# Designing a minibinder against Mediator subunit 22

The target is Mediator of RNA polymerase II transcription subunit 22.

Target sequence: MSQQHVLPQSKETLLQSYNKRLKDDIKSVMDNFTEIIKTAKIEEETQVSRATQGKQDNYEMHVRAANIVRAGESLMKLVSDLKQLLILSDFPSVNEAIKQLNQQLRSLQEECDKKLTALRDEISMDFYELEEEYYSSRYK

Starting binder sequence: SDELEEILDAVDEIEDALQDPDDPDDLLELLLKIVTKFNKMAKKALKDPSISPHVKKILARIAAFFDDLKDDLEDLARHYIHPD

In silico complex, binder last:
């Protein structure tokens, strides 16, 4: 049996790094989610100028949604790193289980990347359709 | 409306819950708790009939993403926090 060694990248330093990453990502989700909800609230309360006000709010809302998904991708990376830390503190005989779990995490990351790309494409098409509707009605 | 206002209040509560966990198990538990709250808030917003279809589509994708992340975190927590 060997005793655990204290090194420059100690458990405490790594945990502090993970805590900071969690806070940064969660604050990004909080800030962007809050703005999406506030914008939706304003749209609900104002019914006067959907074409003009809605266009600006839709662009910002799509940027905010993209930021949430990006922060979510960062959280998935943190989960993968945390899972590796927790598993690797066990016996070496779990290396095969780690390999299989890493493959599952890579597959989840790929699926989330596909959903991110699809969401960005949908938001971009929605903005394009709103812009065409806006300019078409303005030039009548 | 009252639903969206409740969601904004719930988001503010998350900042108060952010603390520096003392070990990786507590970090995992904190992350699971927070992701679960975001998942619930997104789903609650989706039930509000006043939300426009394009906002609803965006929130649905966000909710689905957090649903998957929550499931992965629950599996990980069951393995390392509640190993029974």
């Amino acid at each position: 049996m060997s005793q655990q060694h204290v090194l420059p990248q100690s458990k405490e330093t790594l945990l502090q790094s993970y805590n900071k990453r969690l806070k940064d990502d969660i604050k990004s989700v909080m800030d962007n989610f809050t703005e999406i909800i506030k914008t939706a609230k304003i749209e609900e309360e104002t019914q006067v100028s959907r074409a003009t006000q809605g266009k600006q709010d839709n662009y910002e809302m799509h940027v905010r949604a993209a930021n949430i998904v990006r922060a979510g991708e960062s959280l998935m990376k943190l989960v993968s790193d945390l899972k590796q830390l927790l598993i690797l503190s066990d016996f070496p005989s779990v290396n095969e289980a780690i390999k299989q779990l890493n493959q599952q995490l890579r597959s989840l990351q790929e699926e989330c990347d596909k959903k991110l790309t699809a969401l960005r494409d949908e938001i971009s098409m929605d903005f394009y359709e709103l812009e065409e509707e806006y300019y078409s009605s303005r030039y009548k | 409306s009252d639903e969206l206002e409740e969601i904004l209040d719930a988001v503010d509560e998350i900042e108060d819950a952010l603390q520096d966990p003392d070990d990786p198990d507590d970090l995992l538990e904190l992350l699971l708790k927070i992701v679960t709250k975001f998942n619930k808030m997104a789903k609650k917003a989706l039930k509000d009939p006043s939300i426009s279809p394009h906002v609803k589509k965006i929130l649905a994708r966000i909710a689905a993403f957090f649903d998957d992340l929550k499931d992965d975190l629950e599996d990980l927590a069951r393995h390392y926090i509640h190993p029974d």

None of these binders has been made or assayed, and all structures and effects on binding are computed predictions.

## Variant 1

What do p.Leu27Trp and p.Phe65Thr do to the starting binder, the first reference?

Result: Predicted affinity is much lower. Trp27 keeps target Leu82 but trades Tyr18 and Leu22 for Ile98 and Asn102, while Thr65 loses target Met76. The binder shifts, perhaps to accommodate the bulky indole, and its Leu4 leaves target Ile37 and Ala40.

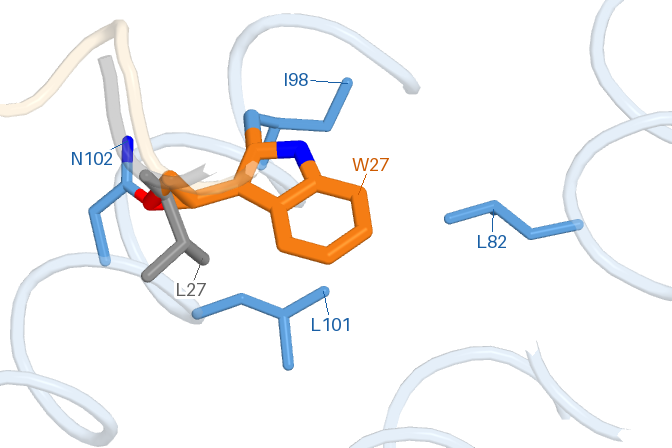
p.Leu27Trp near target Leu82, Ile98 and Asn102 (blue), with the old binder overlaid on the new pose, old side chain gray and new orange. Dashes in these pictures mark polar contacts in a single prediction; only those that persist from model to model count as bonds in the text.

## Variant 2

How do p.Leu27Ile and p.Phe65Glu compare with the same reference?

Result: The pair gives lower predicted affinity. Ile27 holds target Leu82 but loses Tyr18 and Leu22, and Glu65 only grazes target Gly72 and Met76, where phenylalanine packed. Leucine's shape may matter at 27, though neither mutation is tested alone.

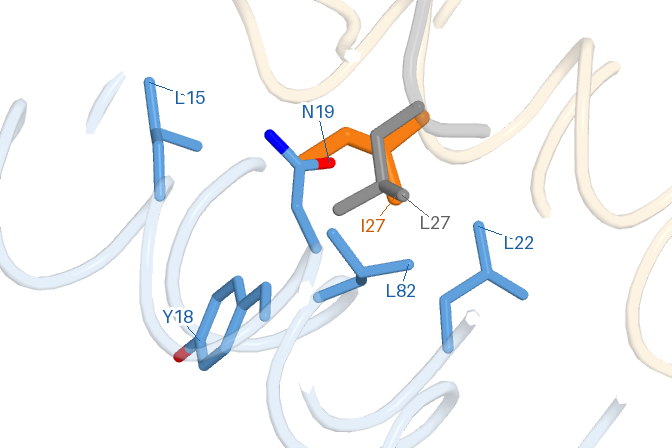
p.Leu27Ile beside target Tyr18, Leu22 and Leu82.

## Variant 3

What follows from p.Glu5Asp with p.Leu31Glu?

Result: Predicted affinity is higher, and this variant becomes the reference. The shorter Asp5 keeps the salt bridge to target Lys41, and Glu31 rests against target Leu22 as leucine did. Binder Leu27 adds target Asn19, but such similar contacts leave the gain largely unexplained.

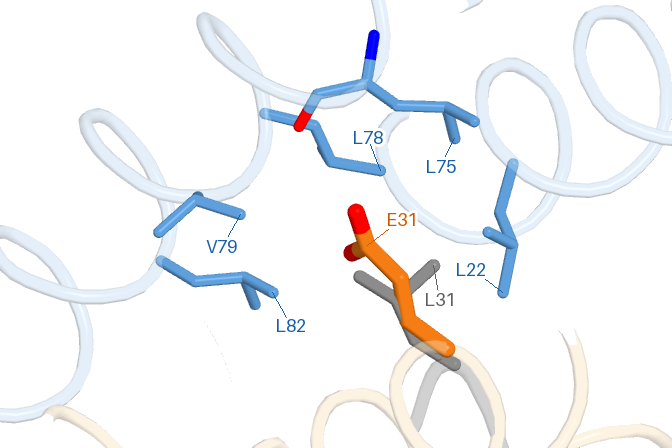
p.Leu31Glu among target Leu22, Leu75, Val79 and Leu82.

## Variant 4

How does the binder respond to p.Asp23Ser and p.Leu28Val?

Result: Predicted affinity is about the same, so the reference stays. Ser23, like aspartate, only skims target Leu15. Val28 sits more firmly against target Leu82 than leucine did, without evident benefit.

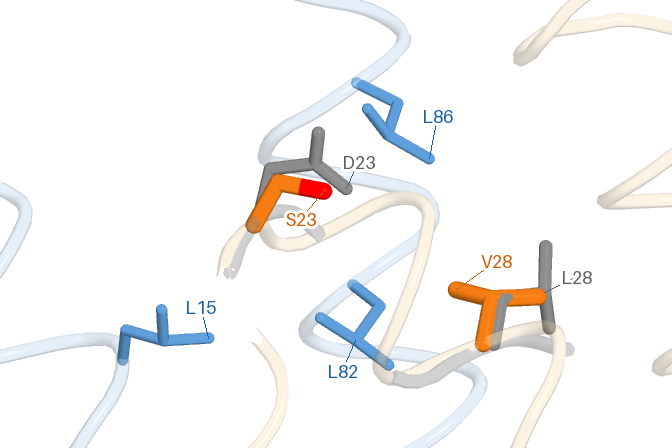
p.Leu28Val and p.Asp23Ser with target Leu15, Leu82 and Leu86.

## Variant 5

What happens when p.Met41Asn and p.Phe65Ser introduce smaller polar side chains?

Result: This variant has higher predicted affinity and takes over as the reference. Asn41 largely withdraws from target Phe33, which binder Phe38 now contacts. Ser65 gives up close packing against target Val69, Gly72 and Met76. Less bulk may let the helices settle better, but the contacts offer no clear explanation.

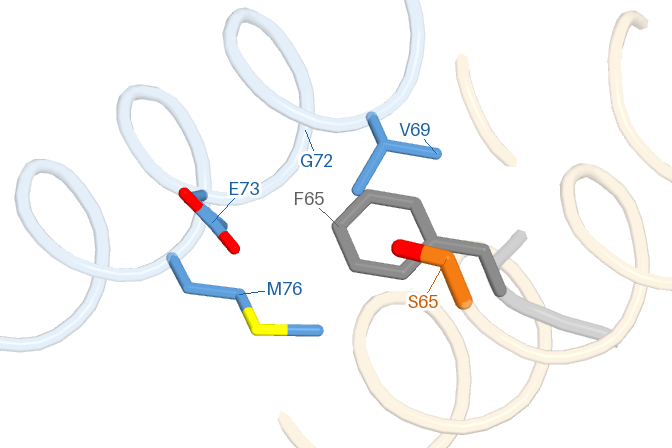
p.Phe65Ser opposite target Val69, Gly72 and Met76.

## Variant 6

Where do p.Glu31Phe and p.Phe66Leu leave the design?

Result: Predicted affinity is far lower, and the complex cannot be modelled reliably. In the reference, Glu31 touches target Leu22, while Phe66 nestles among target Val29, Ile68, Gly72 and Leu75. Crowding at 31 or underfilling at 66 could be responsible.

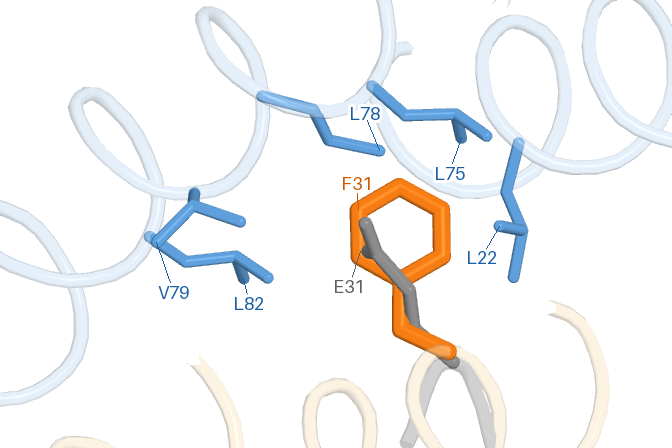
p.Glu31Phe superimposed on the earlier pose, near target Leu22, Leu75 and Val79.

## Variant 7

What is the combined effect of p.Glu15Lys, p.Ala42Leu and p.Asp72Glu?

Result: Higher predicted affinity makes this the new reference. Lys15 keeps target Met30 and replaces a like-charge pairing with a salt bridge to target Asp31. Leu42 presents a larger hydrophobic group to target Phe33, and Glu72 reaches target Met76, whereas aspartate had no stable partner. Any of the three could contribute.

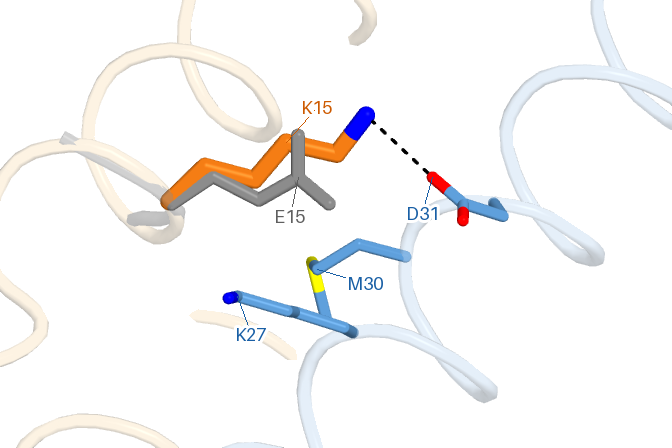
p.Glu15Lys with target Lys27, Met30 and Asp31.

## Variant 8

How does a variant carrying p.Pro21Ala, p.Glu72Lys and p.Leu73Arg fare?

Result: Its predicted affinity is lower. Ala21 loses the backbone hydrogen bond to target Asn19, possibly because proline held the loop in shape. Lys72 scarcely reaches target Met76, while Arg73 brings a charge against hydrophobic target Met76 and Val79. Binder Phe66 and Leu69 also lose target Leu75.

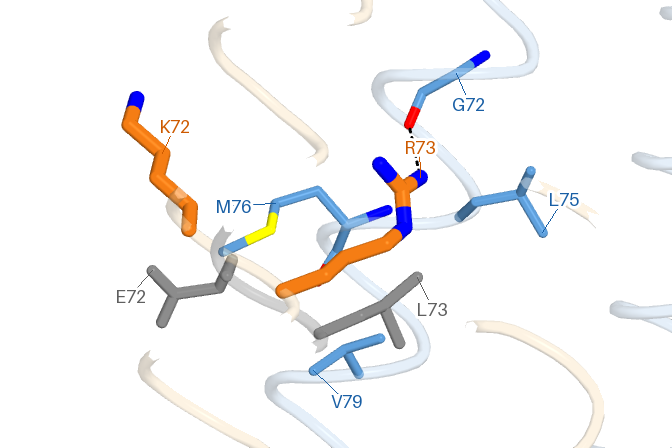
p.Leu73Arg and p.Glu72Lys facing target Leu75, Met76 and Val79.

## Variant 9

What do p.Val11Met and p.Ile58Gln do together?

Result: Predicted affinity is essentially unchanged, and neither is kept. Met11 covers target Met30 and Phe33, as valine did. Gln58 exchanges target Met61 for Ala65 and hydrogen-bonds to target His62, which may be an even trade.

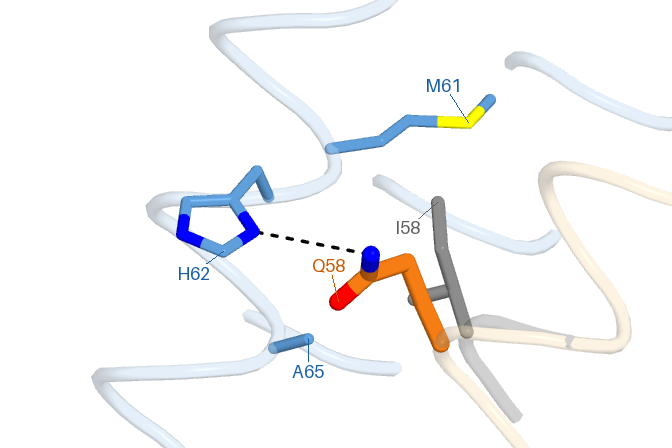
p.Ile58Gln beside target Met61, His62 and Ala65.

## Variant 10

What comes of p.Asp5Trp, p.Asn41Phe and p.Leu42Lys?

Result: The variant has much lower predicted affinity and no dependable bound model. Tryptophan cannot replace Asp5's salt bridge to target Lys41. Added bulk at 41 and a charge at 42 may also suit target Phe33 poorly, though no new contacts are available to check this.

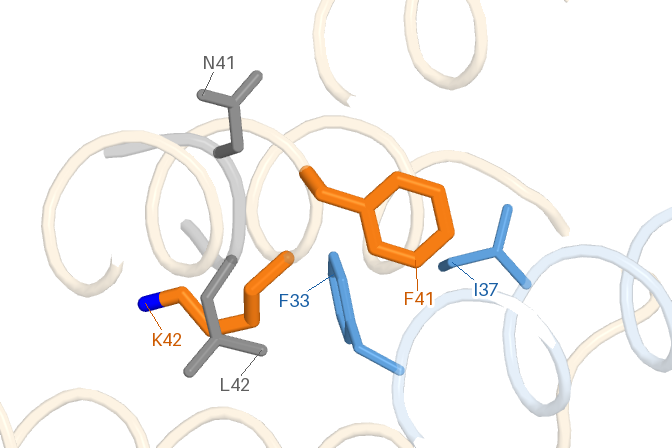
p.Asn41Phe and p.Leu42Lys overlaid on the earlier pose, near target Phe33 and Ile37.

## Variant 11

How do p.Lys15Leu and p.His54Arg compare with the reference?

Result: Predicted affinity is similar, and the reference stands. Leu15 loses the salt bridge to target Asp31 but lies against target Lys27 and Met30. Arg54 swaps a hydrogen bond to target Asn58 for a salt bridge to target Glu43, so gains and losses may cancel.

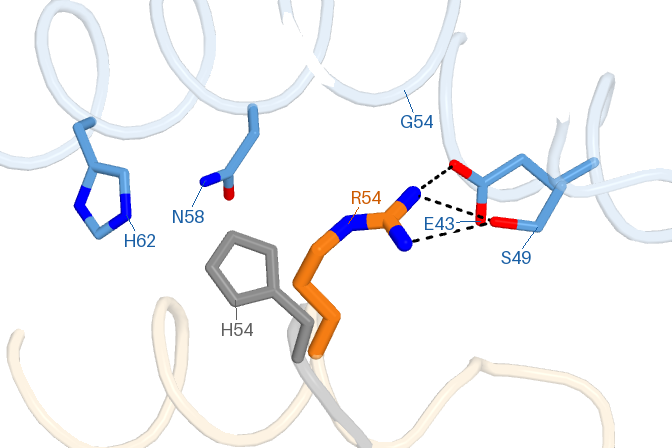
p.His54Arg near target Glu43, Asn58 and His62.

## Variant 12

What happens with p.Glu31Leu and p.Phe66Tyr?

Result: Predicted affinity holds level, and the pair is set aside. Leu31 keeps target Leu22. Tyr66 loses target Val29 and Leu75 but hydrogen-bonds to the backbone of target Ile68 and Gly72. This site apparently accepts either aromatic ring, and glutamate seems inessential at 31.

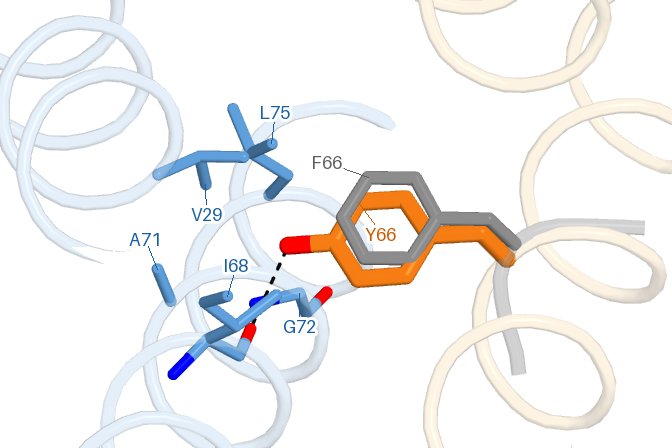
p.Phe66Tyr among target Val29, Ile68, Gly72 and Leu75.

## Variant 13

What effect do p.Asp23Tyr and p.Tyr80Lys have?

Result: Together they give lower predicted affinity. Tyr23 finds no lasting partner, and Lys80 only brushes target Leu86, where tyrosine packed. The binder loop also loses Asp20's salt bridge to target Lys23 and Pro21's hydrogen bond to target Asn19, suggesting that position 23 influences the loop's shape.

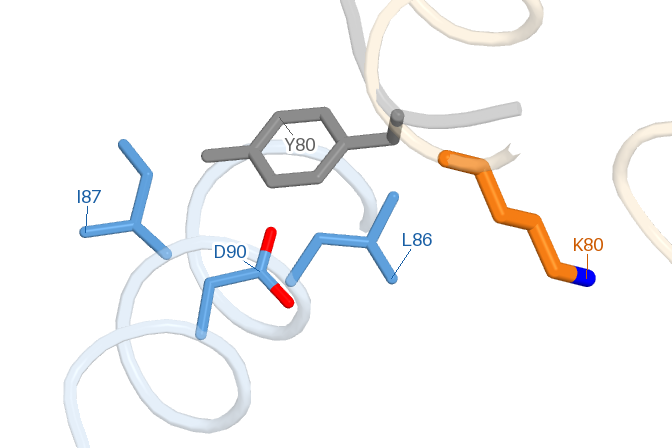
p.Tyr80Lys beside target Leu86, Ile87 and Asp90.

## Variant 14

How does p.Lys15Leu fare when paired with p.Ser1Ala?

Result: There is little change in predicted affinity, and neither is adopted. Ala1 loses only a glancing contact with target Glu44. Leu15 again trades target Asp31 for Lys27, suggesting that packing can substitute for this salt bridge.

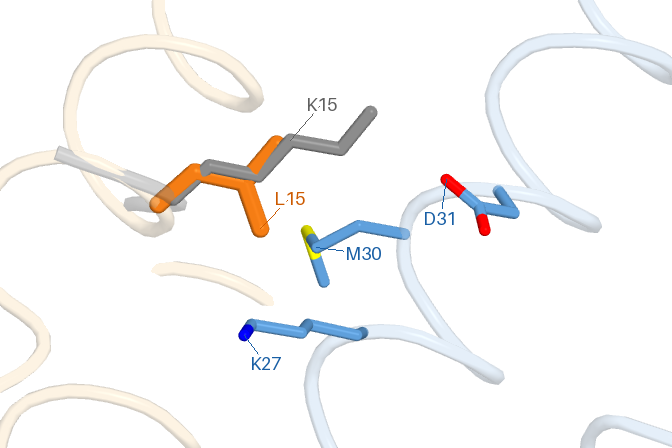
p.Lys15Leu with target Lys27, Met30 and Asp31.

## Variant 15

What follows from p.Asp23Ala, p.Leu27Phe and p.Leu69Ile?

Result: Predicted affinity comes out lower. Phe27 gains target Asn19 but loses Tyr18 and Leu22, while Ile69 keeps leucine's partners and adds target Gly72. Ala23 makes no stable contact, and binder Asp20 and Pro21 lose their polar links. The loop or position 27 seems the likelier cause.

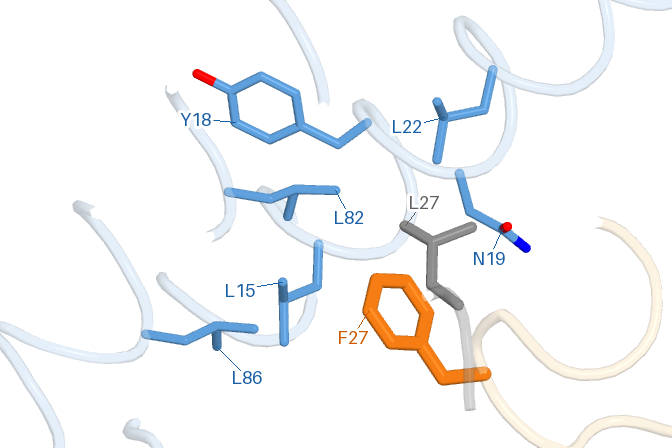
p.Leu27Phe near target Tyr18, Asn19, Leu22 and Leu82.

## Variant 16

How does the design respond to p.Glu31Arg, p.Ser50Phe and p.Leu73Phe?

Result: Predicted affinity is much lower. Arg31 approaches target Lys23, a like charge, while Phe50 and Phe73 retain target Glu44 and Val79, respectively. The binder moves and its Asp20 and Pro21 lose their polar links. Repulsion or added bulk could drive the shift.

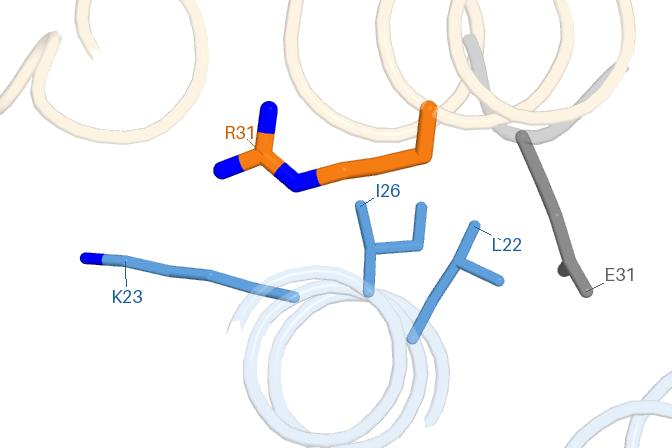
p.Glu31Arg near target Leu22, Lys23 and Ile26, with the old binder overlaid on the new pose.

## Variant 17

Where do p.Asp5Glu and p.Asp20Gly leave the binder?

Result: It has lower predicted affinity. Glu5 preserves the salt bridge to target Lys41, but Gly20 loses the one to target Lys23 and most contact with Asn19. That loss, perhaps with added loop flexibility, is a plausible cause, although Glu5 also reverses part of variant 3.

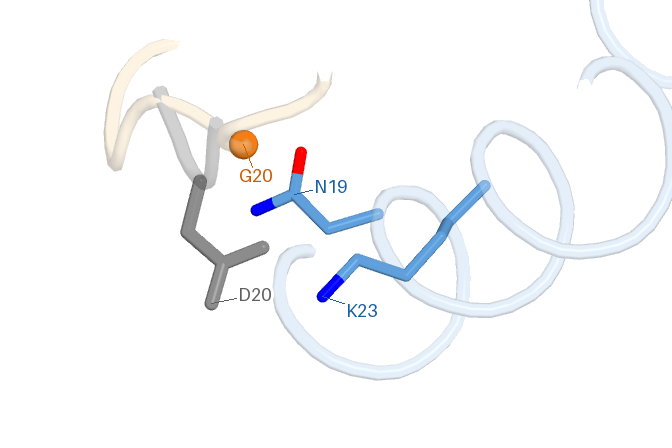
p.Asp20Gly opposite target Asn19 and Lys23.

## Variant 18

What do p.Ala45Glu, p.Val55Leu and p.Tyr80Phe do in combination?

Result: Predicted affinity is comparable, so the reference remains. Glu45 loses a faint contact with target Ile37, Leu55 moves from target Met61 to Ile37 and Ala40, and Phe80 keeps target Leu86 while adding Ile87. Binder Glu3 replaces Asp5 as the partner of target Lys41, possibly offsetting that loss.

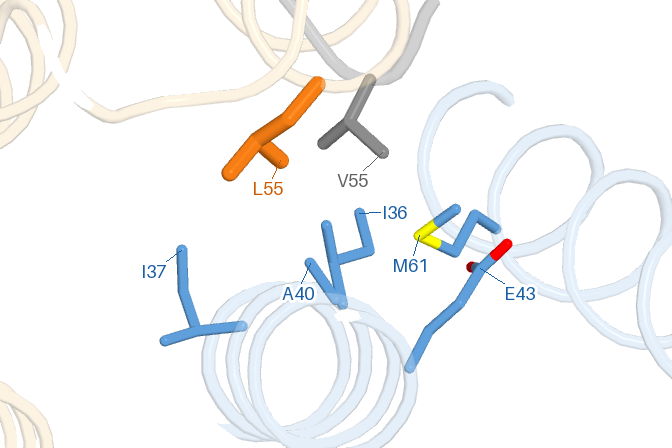
p.Val55Leu among target Ile37, Ala40 and Met61.

## Variant 19

What is the effect of p.Leu8Ile with p.His54Ala?

Result: Predicted affinity stays about the same, and neither is carried forward. Ile8 keeps target Thr34 and Ile37 and adds Lys38. Ala54 loses the hydrogen bond and packing with target Asn58, which appear dispensable or compensated.

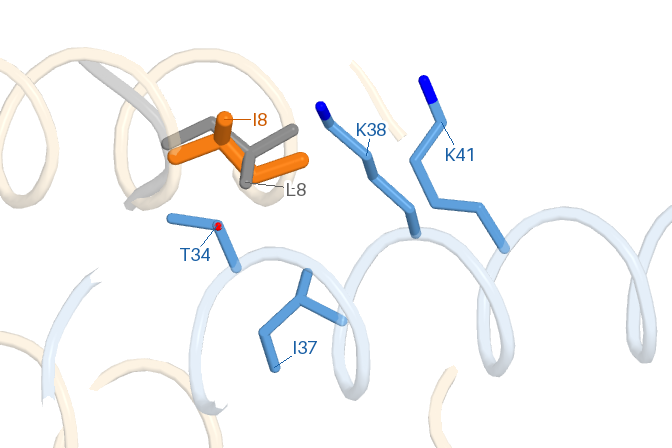
p.Leu8Ile beside target Thr34, Ile37 and Lys38.

## The final design

The best design is variant 7, with much higher predicted affinity than the start and a confidently modelled interface. It carries p.Glu5Asp, p.Glu15Lys, p.Leu31Glu, p.Met41Asn, p.Ala42Leu, p.Phe65Ser and p.Asp72Glu.

Final binder sequence: SDELDEILDAVDEIKDALQDPDDPDDLLELELKIVTKFNKNLKKALKDPSISPHVKKILARIAASFDDLKDELEDLARHYIHPD

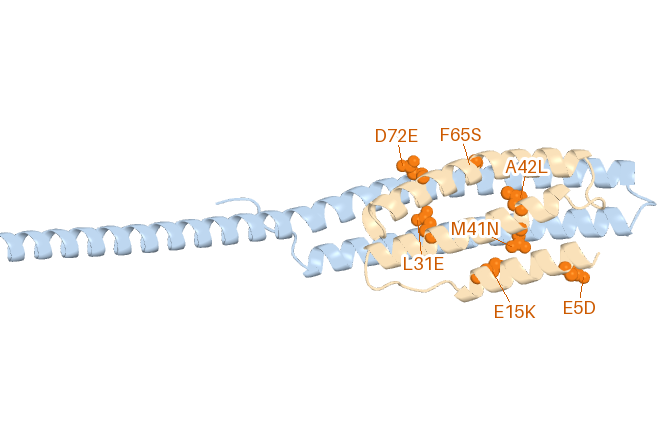
The final complex, with the target pale blue, the binder pale orange and side chains that differ from the start as orange spheres.

## What this target wants

The predictions favor a long hydrophobic face. Binder Leu4, Ile7, Leu8, Val11, Phe38 and Leu42 cover target Met30, Phe33 and Ile37, while binder Leu69 and Leu73 meet target Leu75, Met76 and Val79. Leucine is favored at 27, where every replacement loses target Tyr18 and Leu22, and phenylalanine or tyrosine suits 66 and 80.

Among polar features, the predictions favor a loop with Asp20 and Pro21 engaging target Lys23 and Asn19, an acid near target Lys41, and lysine or leucine at 15 beside target Asp31. Small polar residues fit at 41 and 65, and glutamate at 72, while 8, 11, 54, 55 and 58 tolerate the substitutions tried.

Because the mutations come in groups, individual blame is uncertain. Even so, the predictions argue against disturbing the loop at 20 to 23, placing phenylalanine or arginine at 31, or putting positive charges at 42, 73 and 80, which face hydrophobic parts of the target.